Target, a ubiquitin-like domain-containing protein from Pteridaceae: MAMYIRVKRKRTTYFVHCDPSDTVLNLKTKLSCLTETPPNNQRLILMDSYHVLDDGRTLAQQQVENNAILALTLRKRDGYWEDIDIDMYNGHNVFDVDSN

Starting design, an 84-residue minibinder: MEKILKIKIIFEDGEEDKIKILLPKESFKDIALKEYEEILKYDDNVKELELALKQENGEWKKVSKKSKSKITLKELEKLLKKLE

Computed backbone of the complex, before any changes:
């Protein structure tokens, strides 16, 4: 089955077709075509757990499932990472959907 | 053959959302419509849609544009059908 993930940064959503056996590095390589940013300047975070994905492990090994929402943060000039910043996020409050 | 589609979504207040899709060409419509539907639940004051495809030379080619108040899901579907 095809697997799709949603990668979000600021007001942009990137949709990427992938396979559970892909490594995170493979995913970042695909994302470099969309973000114009090399993989070593990308950090991906699962939004449901805040787990930072490791490049050398597969999506399946890190429990990235179909329709997962990932935050993308970029490496800043000082070498530190951006904070998570997802501007269109609040319309449905993805983190608070089950608080009721 | 995988293609890259960009959809720029411009709201009445001047804010801009973007959807970028790396998929086989025949998958663009379903993904784009689903995401646009979610965006409209958040803010339906969309005044402009601009669609572009990434060329082999790396540059974006604008392929469709729609400007009107409160652009609907059906109107995006019509723009996407032109890409088929």
């Amino acid at each position: 089955m095809a697997m799709y993930i949603r990668v979000k940064r600021k007001r942009t959503t990137y949709f990427v077709h992938c396979d559970p056996s892909d490594t995170v590095l493979n995913l970042k390589t695909k994302l470099s075509c969309l973000t114009e940013t090399p993989p070593n300047n990308q950090r991906l975070i699962l939004m449901d757990s805040y787990h930072v994905l490791d490049d050398g492990r597969t999506l399946a090994q890190q429990q990235v499932e179909n329709n997962a929402i990932l935050a993308l943060t970029l490496r800043k000039r000082d070498g530190y990472w951006e904070d998570i910043d997802i501007d269109m996020y609040n319309g449905h409050n993805v983190f608070d959907v089950d608080s009721n | 053959m995988e293609k890259i589609l960009k959809i720029k979504i411009i709201f009445e207040d001047g804010e801009e959302d973007k959807i970028k899709i790396l998929l086989p060409k025949e998958s663009f419509k379903d993904i784009a419509l689903k995401e646009y539907e979610e965006i409209l639940k958040y803010d339906d004051n969309v005044k402009e849609l601009e669609l572009a495809l990434k060329q082999e030379n790396g540059e974006w080619k604008k392929v469709s544009k729609k400007s009107k108040s409160k652009i609907t899901l059906k109107e995006l579907e019509k723009l996407l059908k032109k890409l088929e």

The site centres on the target strand running from Thr12 to His17. The binder's second strand pairs with it through backbone hydrogen bonds, while its first helix lies against target Tyr4, Thr13 and Phe15. All structures and binding changes here are computed predictions, not measurements. Each variant is compared with the parent, the best design so far, and only improvements are carried forward.

## K18H

Binder Lys18 pairs its backbone with target Arg11 and Thr13 and rests on Thr12. Is the K18H variant worth pursuing for binding?

Prediction: Not for binding, which is about unchanged. Histidine keeps the same contacts, probably because the hydrogen bonds need only the backbone.

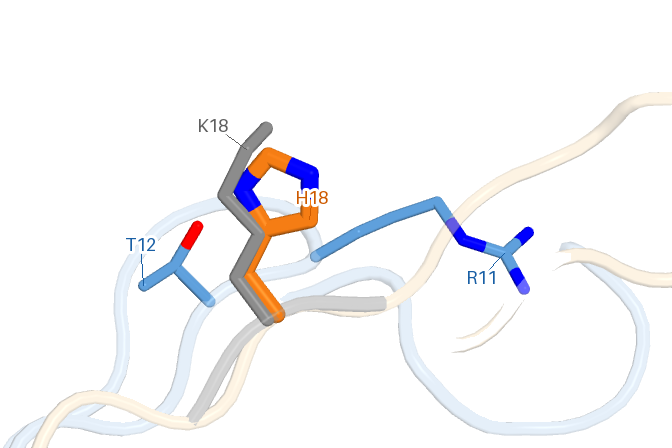
K18H, with the old side chain gray, the new one orange, and target Arg11 and Thr12 blue. Only one of the repeated predictions is pictured each time, with dashes for its possible hydrogen bonds; a bond that most other predictions lack is treated as absent in the text.

## E35N

Binder Glu35 forms a salt bridge with target Lys8 and touches Thr13 and Phe15. Is binding diminished in the E35N variant?

Prediction: No, it is undiminished. Asparagine keeps only the Phe15 contact, and the binder shifts position. The contacts do not explain why this is tolerated.

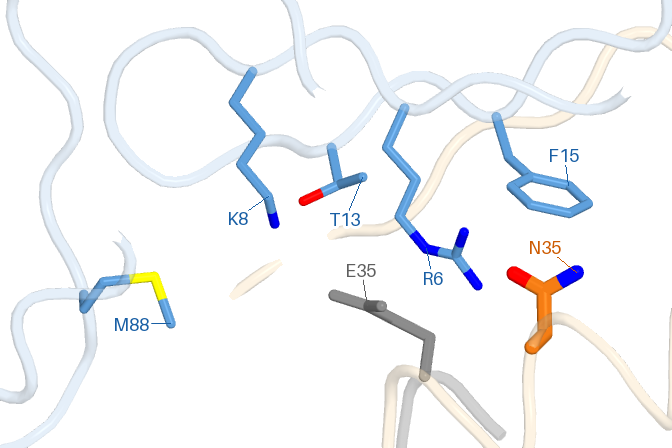
E35N with target Arg6, Lys8, Thr13 and Phe15.

## E35D

Is E35D, which shortens the same bridging side chain, expected to increase affinity?

Prediction: No real change is expected. Aspartate loses the bridge, but the binder shifts and its Glu38 reaches target Lys8, perhaps compensating.

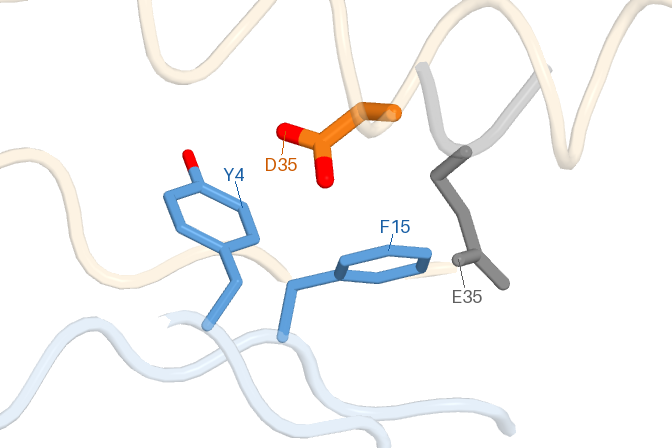
E35D near target Tyr4 and Phe15, with the parent overlaid on the new pose.

## D17R

Binder Asp17, on the pairing strand, forms a salt bridge with target Arg11. Is the D17R variant a weaker or stronger partner?

Prediction: Stronger, it appears, and it becomes the parent. Arginine bridges to target Asp87, while binder Glu35 gains a hydrogen bond to target Tyr89. These gains may outweigh repulsion from nearby Arg11.

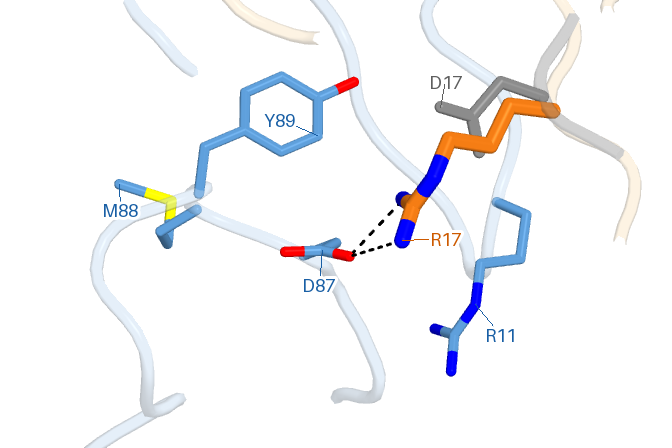
D17R with target Arg11, Asp87 and Tyr89.

## W60A

Binder Trp60, on the fourth strand, has no lasting target contact. Does the W60A variant gain or lose affinity?

Prediction: Neither; affinity is conserved. Alanine also stays clear of the target, so the large ring seems dispensable to the interface.

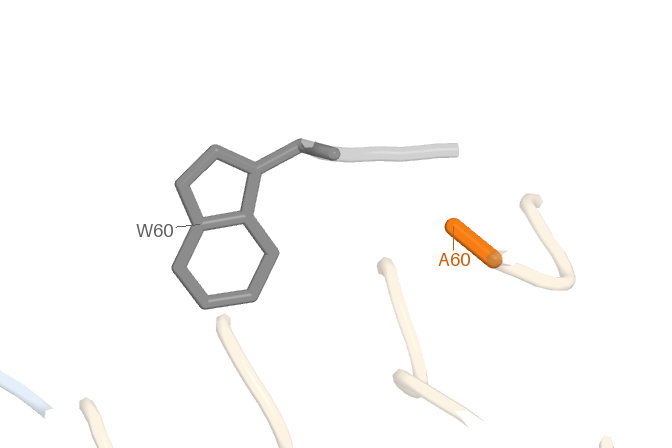
W60A, with the parent overlaid on the new pose and no target residue nearby.

## E2S/R17I/K20W/K25Y

Binder Glu2 grazes target His17, binder Arg17 bridges to target Asp87, and binder Lys25 has no stable contact. Binder Lys20 lies on target Thr12 and Tyr14 and hydrogen-bonds to the Leu34 backbone. Does E2S/R17I/K20W/K25Y improve binding?

Prediction: No, it makes binding far worse. Isoleucine cannot bridge to Asp87, and tryptophan keeps the strand pairing but loses Thr12 and Leu34. The bridge to target Lys8 also disappears. Lost polar contacts are a plausible cause, though no single substitution can be blamed.

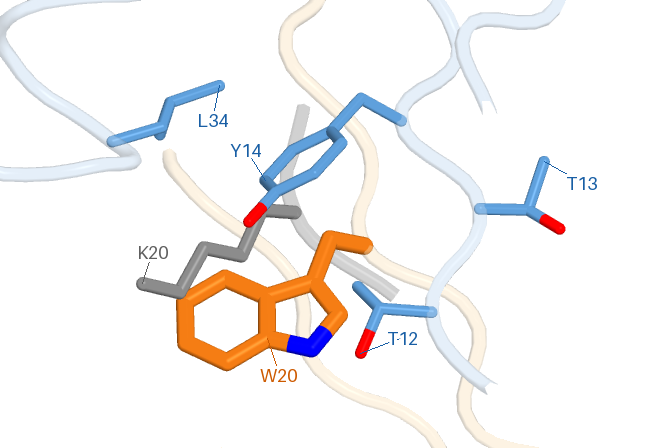
K20W with target Thr12, Thr13, Tyr14 and Leu34.

## K25E

Binder Lys25, in the first helix, has no consistent partner on the target. Is the K25E variant worth pursuing?

Prediction: Not for binding, which stays much the same. Glutamate hydrogen-bonds to target Tyr4 and touches His17, but binder Leu22 loses its pairing with target Phe15, possibly cancelling the gain.

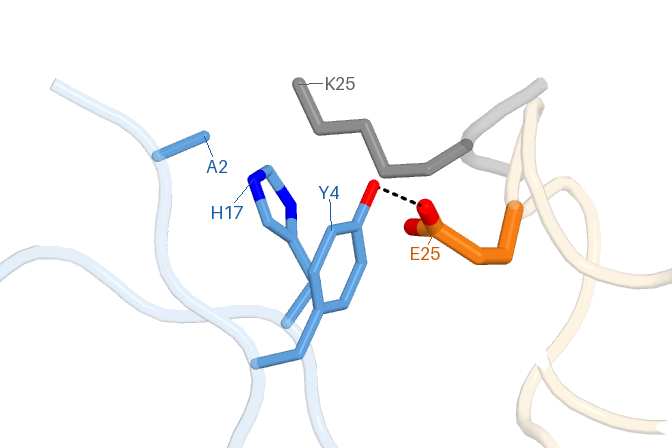
K25E with target Ala2, Tyr4 and His17.

## I31D

Binder Ile31, in the first helix, sits against target Tyr4 and Phe15. Is binding diminished in the I31D variant?

Prediction: No, it is undiminished. Aspartate touches both rings, suggesting that this position need not be hydrophobic.

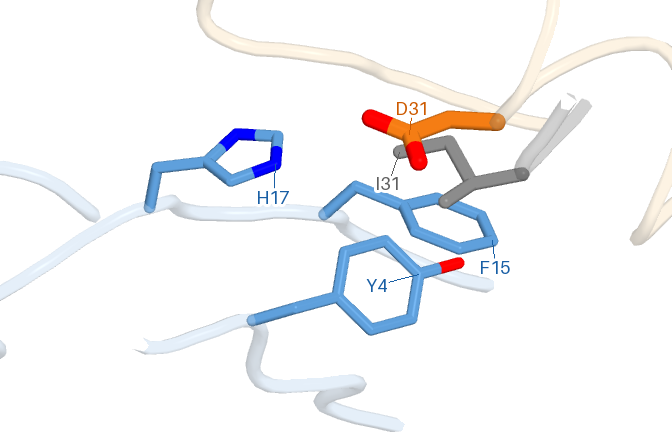
I31D with target Tyr4, Phe15 and His17.

## I39M

Farther along that helix, binder Ile39 contacts target Tyr89. Is I39M expected to increase affinity?

Prediction: No; little change is expected. Methionine keeps the contact and probably offers the ring a similar nonpolar surface.

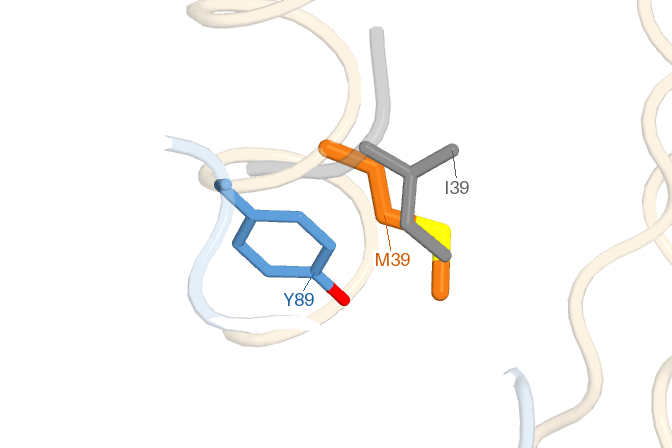
I39M with target Tyr89.

## K25V/I31E/L33K/E35K

Binder Lys25 and Leu33 lack stable target contacts, while Ile31 meets target Tyr4 and Phe15. In this parent, binder Glu35 bridges to target Arg6 and Lys8. Does the K25V/I31E/L33K/E35K variant gain or lose affinity?

Prediction: It loses a great deal, and the binder can no longer be placed reliably. A lysine facing two positive target residues may be repelled, but the substitutions are not tested separately.

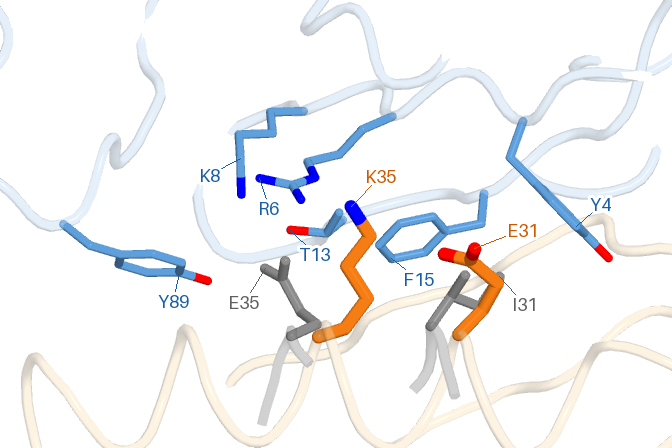
E35K and I31E overlaid on the parent's pose, with target Tyr4, Arg6, Lys8 and Phe15.

## L22F

Binder Leu22 pairs its backbone with target Phe15 and nestles against Lys30 and Leu34 of the target helix. Does L22F improve binding?

Prediction: No, it makes binding much worse. Phenylalanine has the same partners, so the contacts do not explain the drop. Its rigid ring may fit poorly between strand and helix.

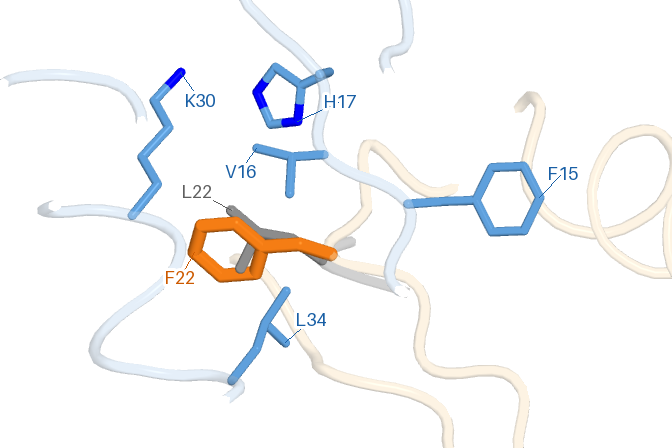
L22F with target Phe15, Lys30 and Leu34.

## K18H/S27F/N57D/S69T

Binder Lys18 pairs with the target strand, and binder Ser27 brushes target Tyr4. Asn57 and Ser69 lie in binder loops off the interface. Is the K18H/S27F/N57D/S69T variant worth pursuing for binding?

Prediction: Yes, it binds better and becomes the parent. Histidine preserves the pairing, and the other new residues make no lasting contact. Target His17 gains hydrogen bonds to binder Glu2 and the Leu22 backbone, so longer strand pairing may help. K18H alone was neutral earlier, and no single substitution can be credited.

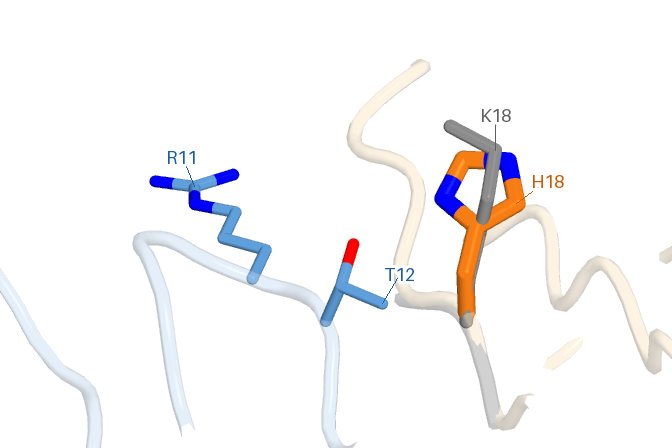
K18H with target Arg11 and Thr12.

## I31L

Binder Ile31 still rests on target Tyr4 and Phe15. Is binding diminished in the I31L variant?

Prediction: Yes, diminished. Leucine touches both rings, but binder Leu22 loses contact with target Lys30. Since aspartate was tolerated in an earlier parent, shape may matter more here than hydrophobicity.

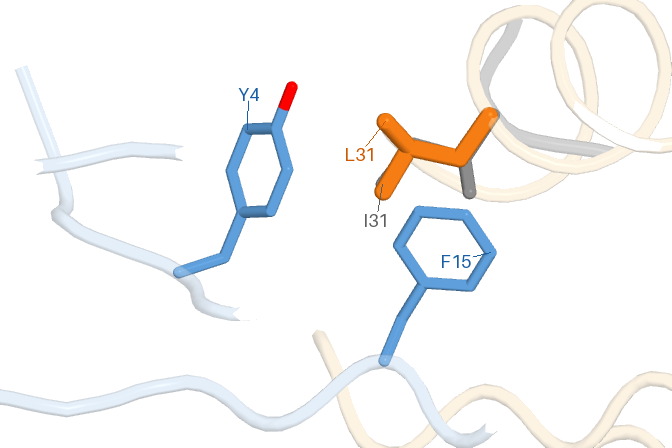
I31L with target Tyr4 and Phe15.

## E35Q

Binder Glu35 now bridges to target Lys8, hydrogen-bonds to Thr13 and Tyr89, and touches Phe15. Is the E35Q variant a weaker or stronger partner?

Prediction: Weaker, it appears. Glutamine retains only Phe15. Asparagine and aspartate were tolerated before those hydrogen bonds formed, so this parent may have more to lose.

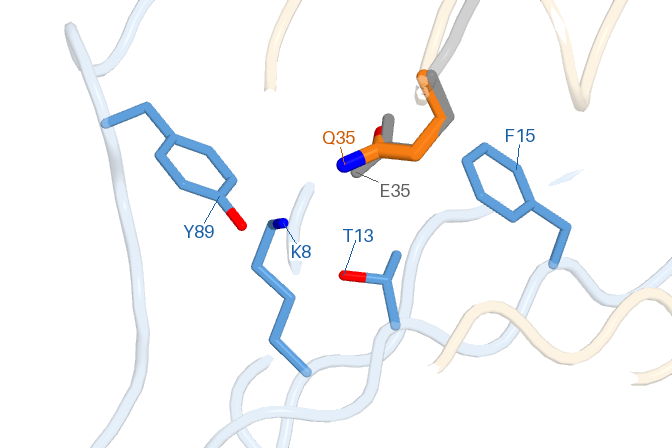
E35Q with target Lys8, Thr13, Phe15 and Tyr89.

## H18E/L23F/P24S/Y42L

Binder His18 pairs with the target strand, and Leu23 covers target Tyr4, Phe15 and His17. Binder Pro24 grazes that histidine, and binder Tyr42 meets target Tyr89. Does the H18E/L23F/P24S/Y42L variant gain or lose affinity?

Prediction: Neither; affinity is conserved. Glutamate keeps the pairing and serine the glancing contact. Phenylalanine disengages, while leucine touches target Asp87 as well as Tyr89, so gains and losses may balance.

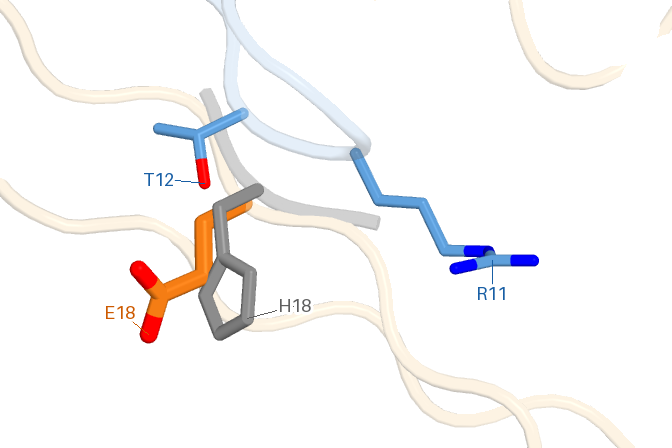
H18E with target Arg11 and Thr12.

## K20R

Binder Lys20 lies across target Thr12 and Tyr14 and hydrogen-bonds to the backbone of target Leu34. Does K20R improve binding?

Prediction: No, it is roughly neutral. Arginine keeps the packing and strand pairing but drops the Leu34 bond, which therefore seems nonessential.

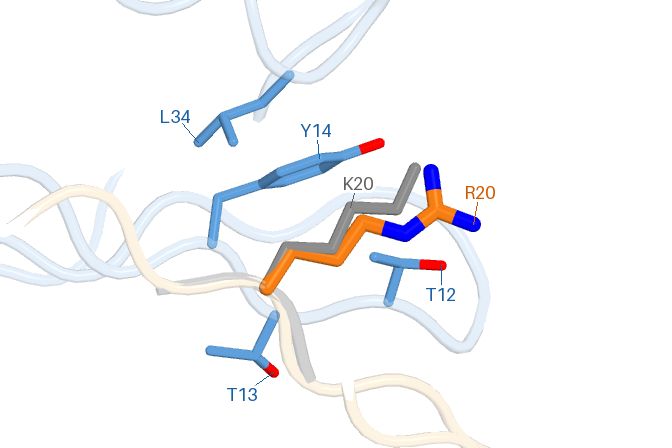
K20R with target Thr12, Thr13, Tyr14 and Leu34.

## I39V

Binder Ile39 leans on target Tyr89. Is the I39V variant worth pursuing for binding?

Prediction: No, it binds worse, although the contact remains. With methionine tolerated earlier, valine may simply be too small to cover the ring well.

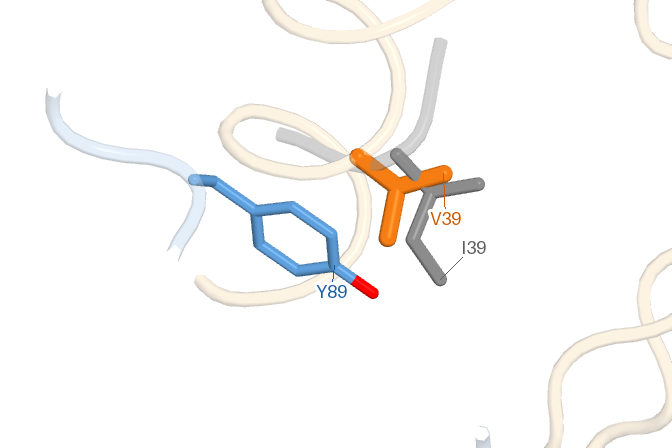
I39V with target Tyr89.

## L23M

Binder Leu23 ends the pairing strand against target Tyr4, Phe15 and His17. Is binding diminished in the L23M variant?

Prediction: No; it is enhanced, and the substitution is kept. Methionine touches the same residues, and binder Glu2 loses its bond to target His17, so the contacts leave the gain unexplained. A flexible, unbranched chain may settle better among the rings.

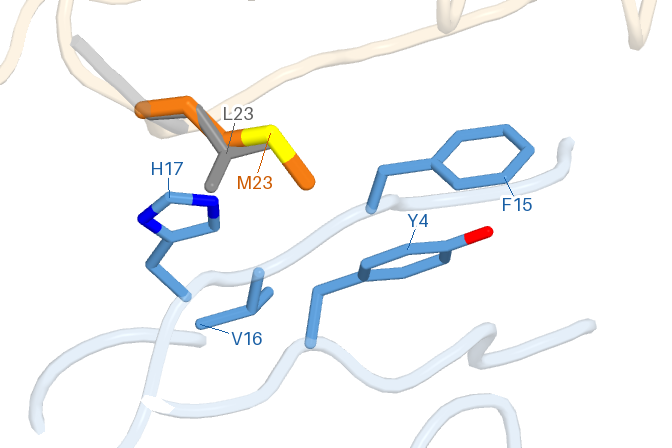
L23M with target Tyr4, Phe15 and His17.

## What the target wants

The best design carries D17R/K18H/L23M/S27F/N57D/S69T. It has a confidently modelled interface and is predicted to bind far better than the start.

Its sequence: MEKILKIKIIFEDGEERHIKILMPKEFFKDIALKEYEEILKYDDNVKELELALKQEDGEWKKVSKKSKTKITLKELEKLLKKLE

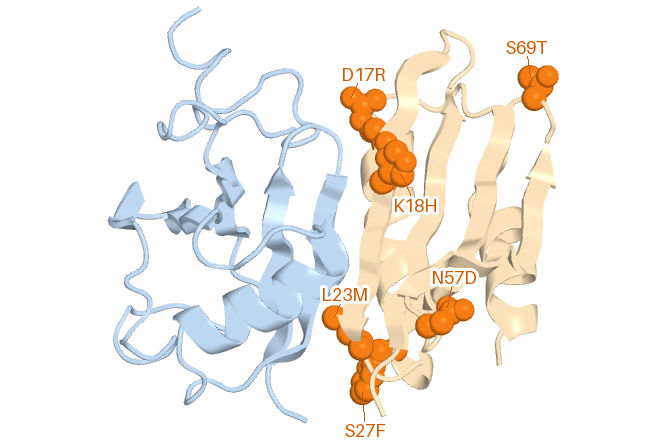
The final complex, with the target pale blue, the binder pale orange and the changed side chains as orange spheres.

The predictions favor a binder strand whose positions 18, 20 and 22 pair with the target backbone from Arg11 to His17. Binder position 18 accepts varied side chains, and 20 takes lysine or arginine. Arginine is favored at 17, within reach of target Asp87, as are leucine at 22 against the target helix and methionine at 23 among the target's rings.

On the binder helix, the predictions favor keeping isoleucine at 31, although aspartate is tolerated. They also favor glutamate at 35 facing target Lys8, and isoleucine or methionine at 39 against target Tyr89.

They argue against phenylalanine at binder position 22 and against the seemingly mild I31L, E35Q and I39V. The combinations containing R17I/K20W or I31E/E35K are also best avoided, though the individual effects of those substitutions remain unknown.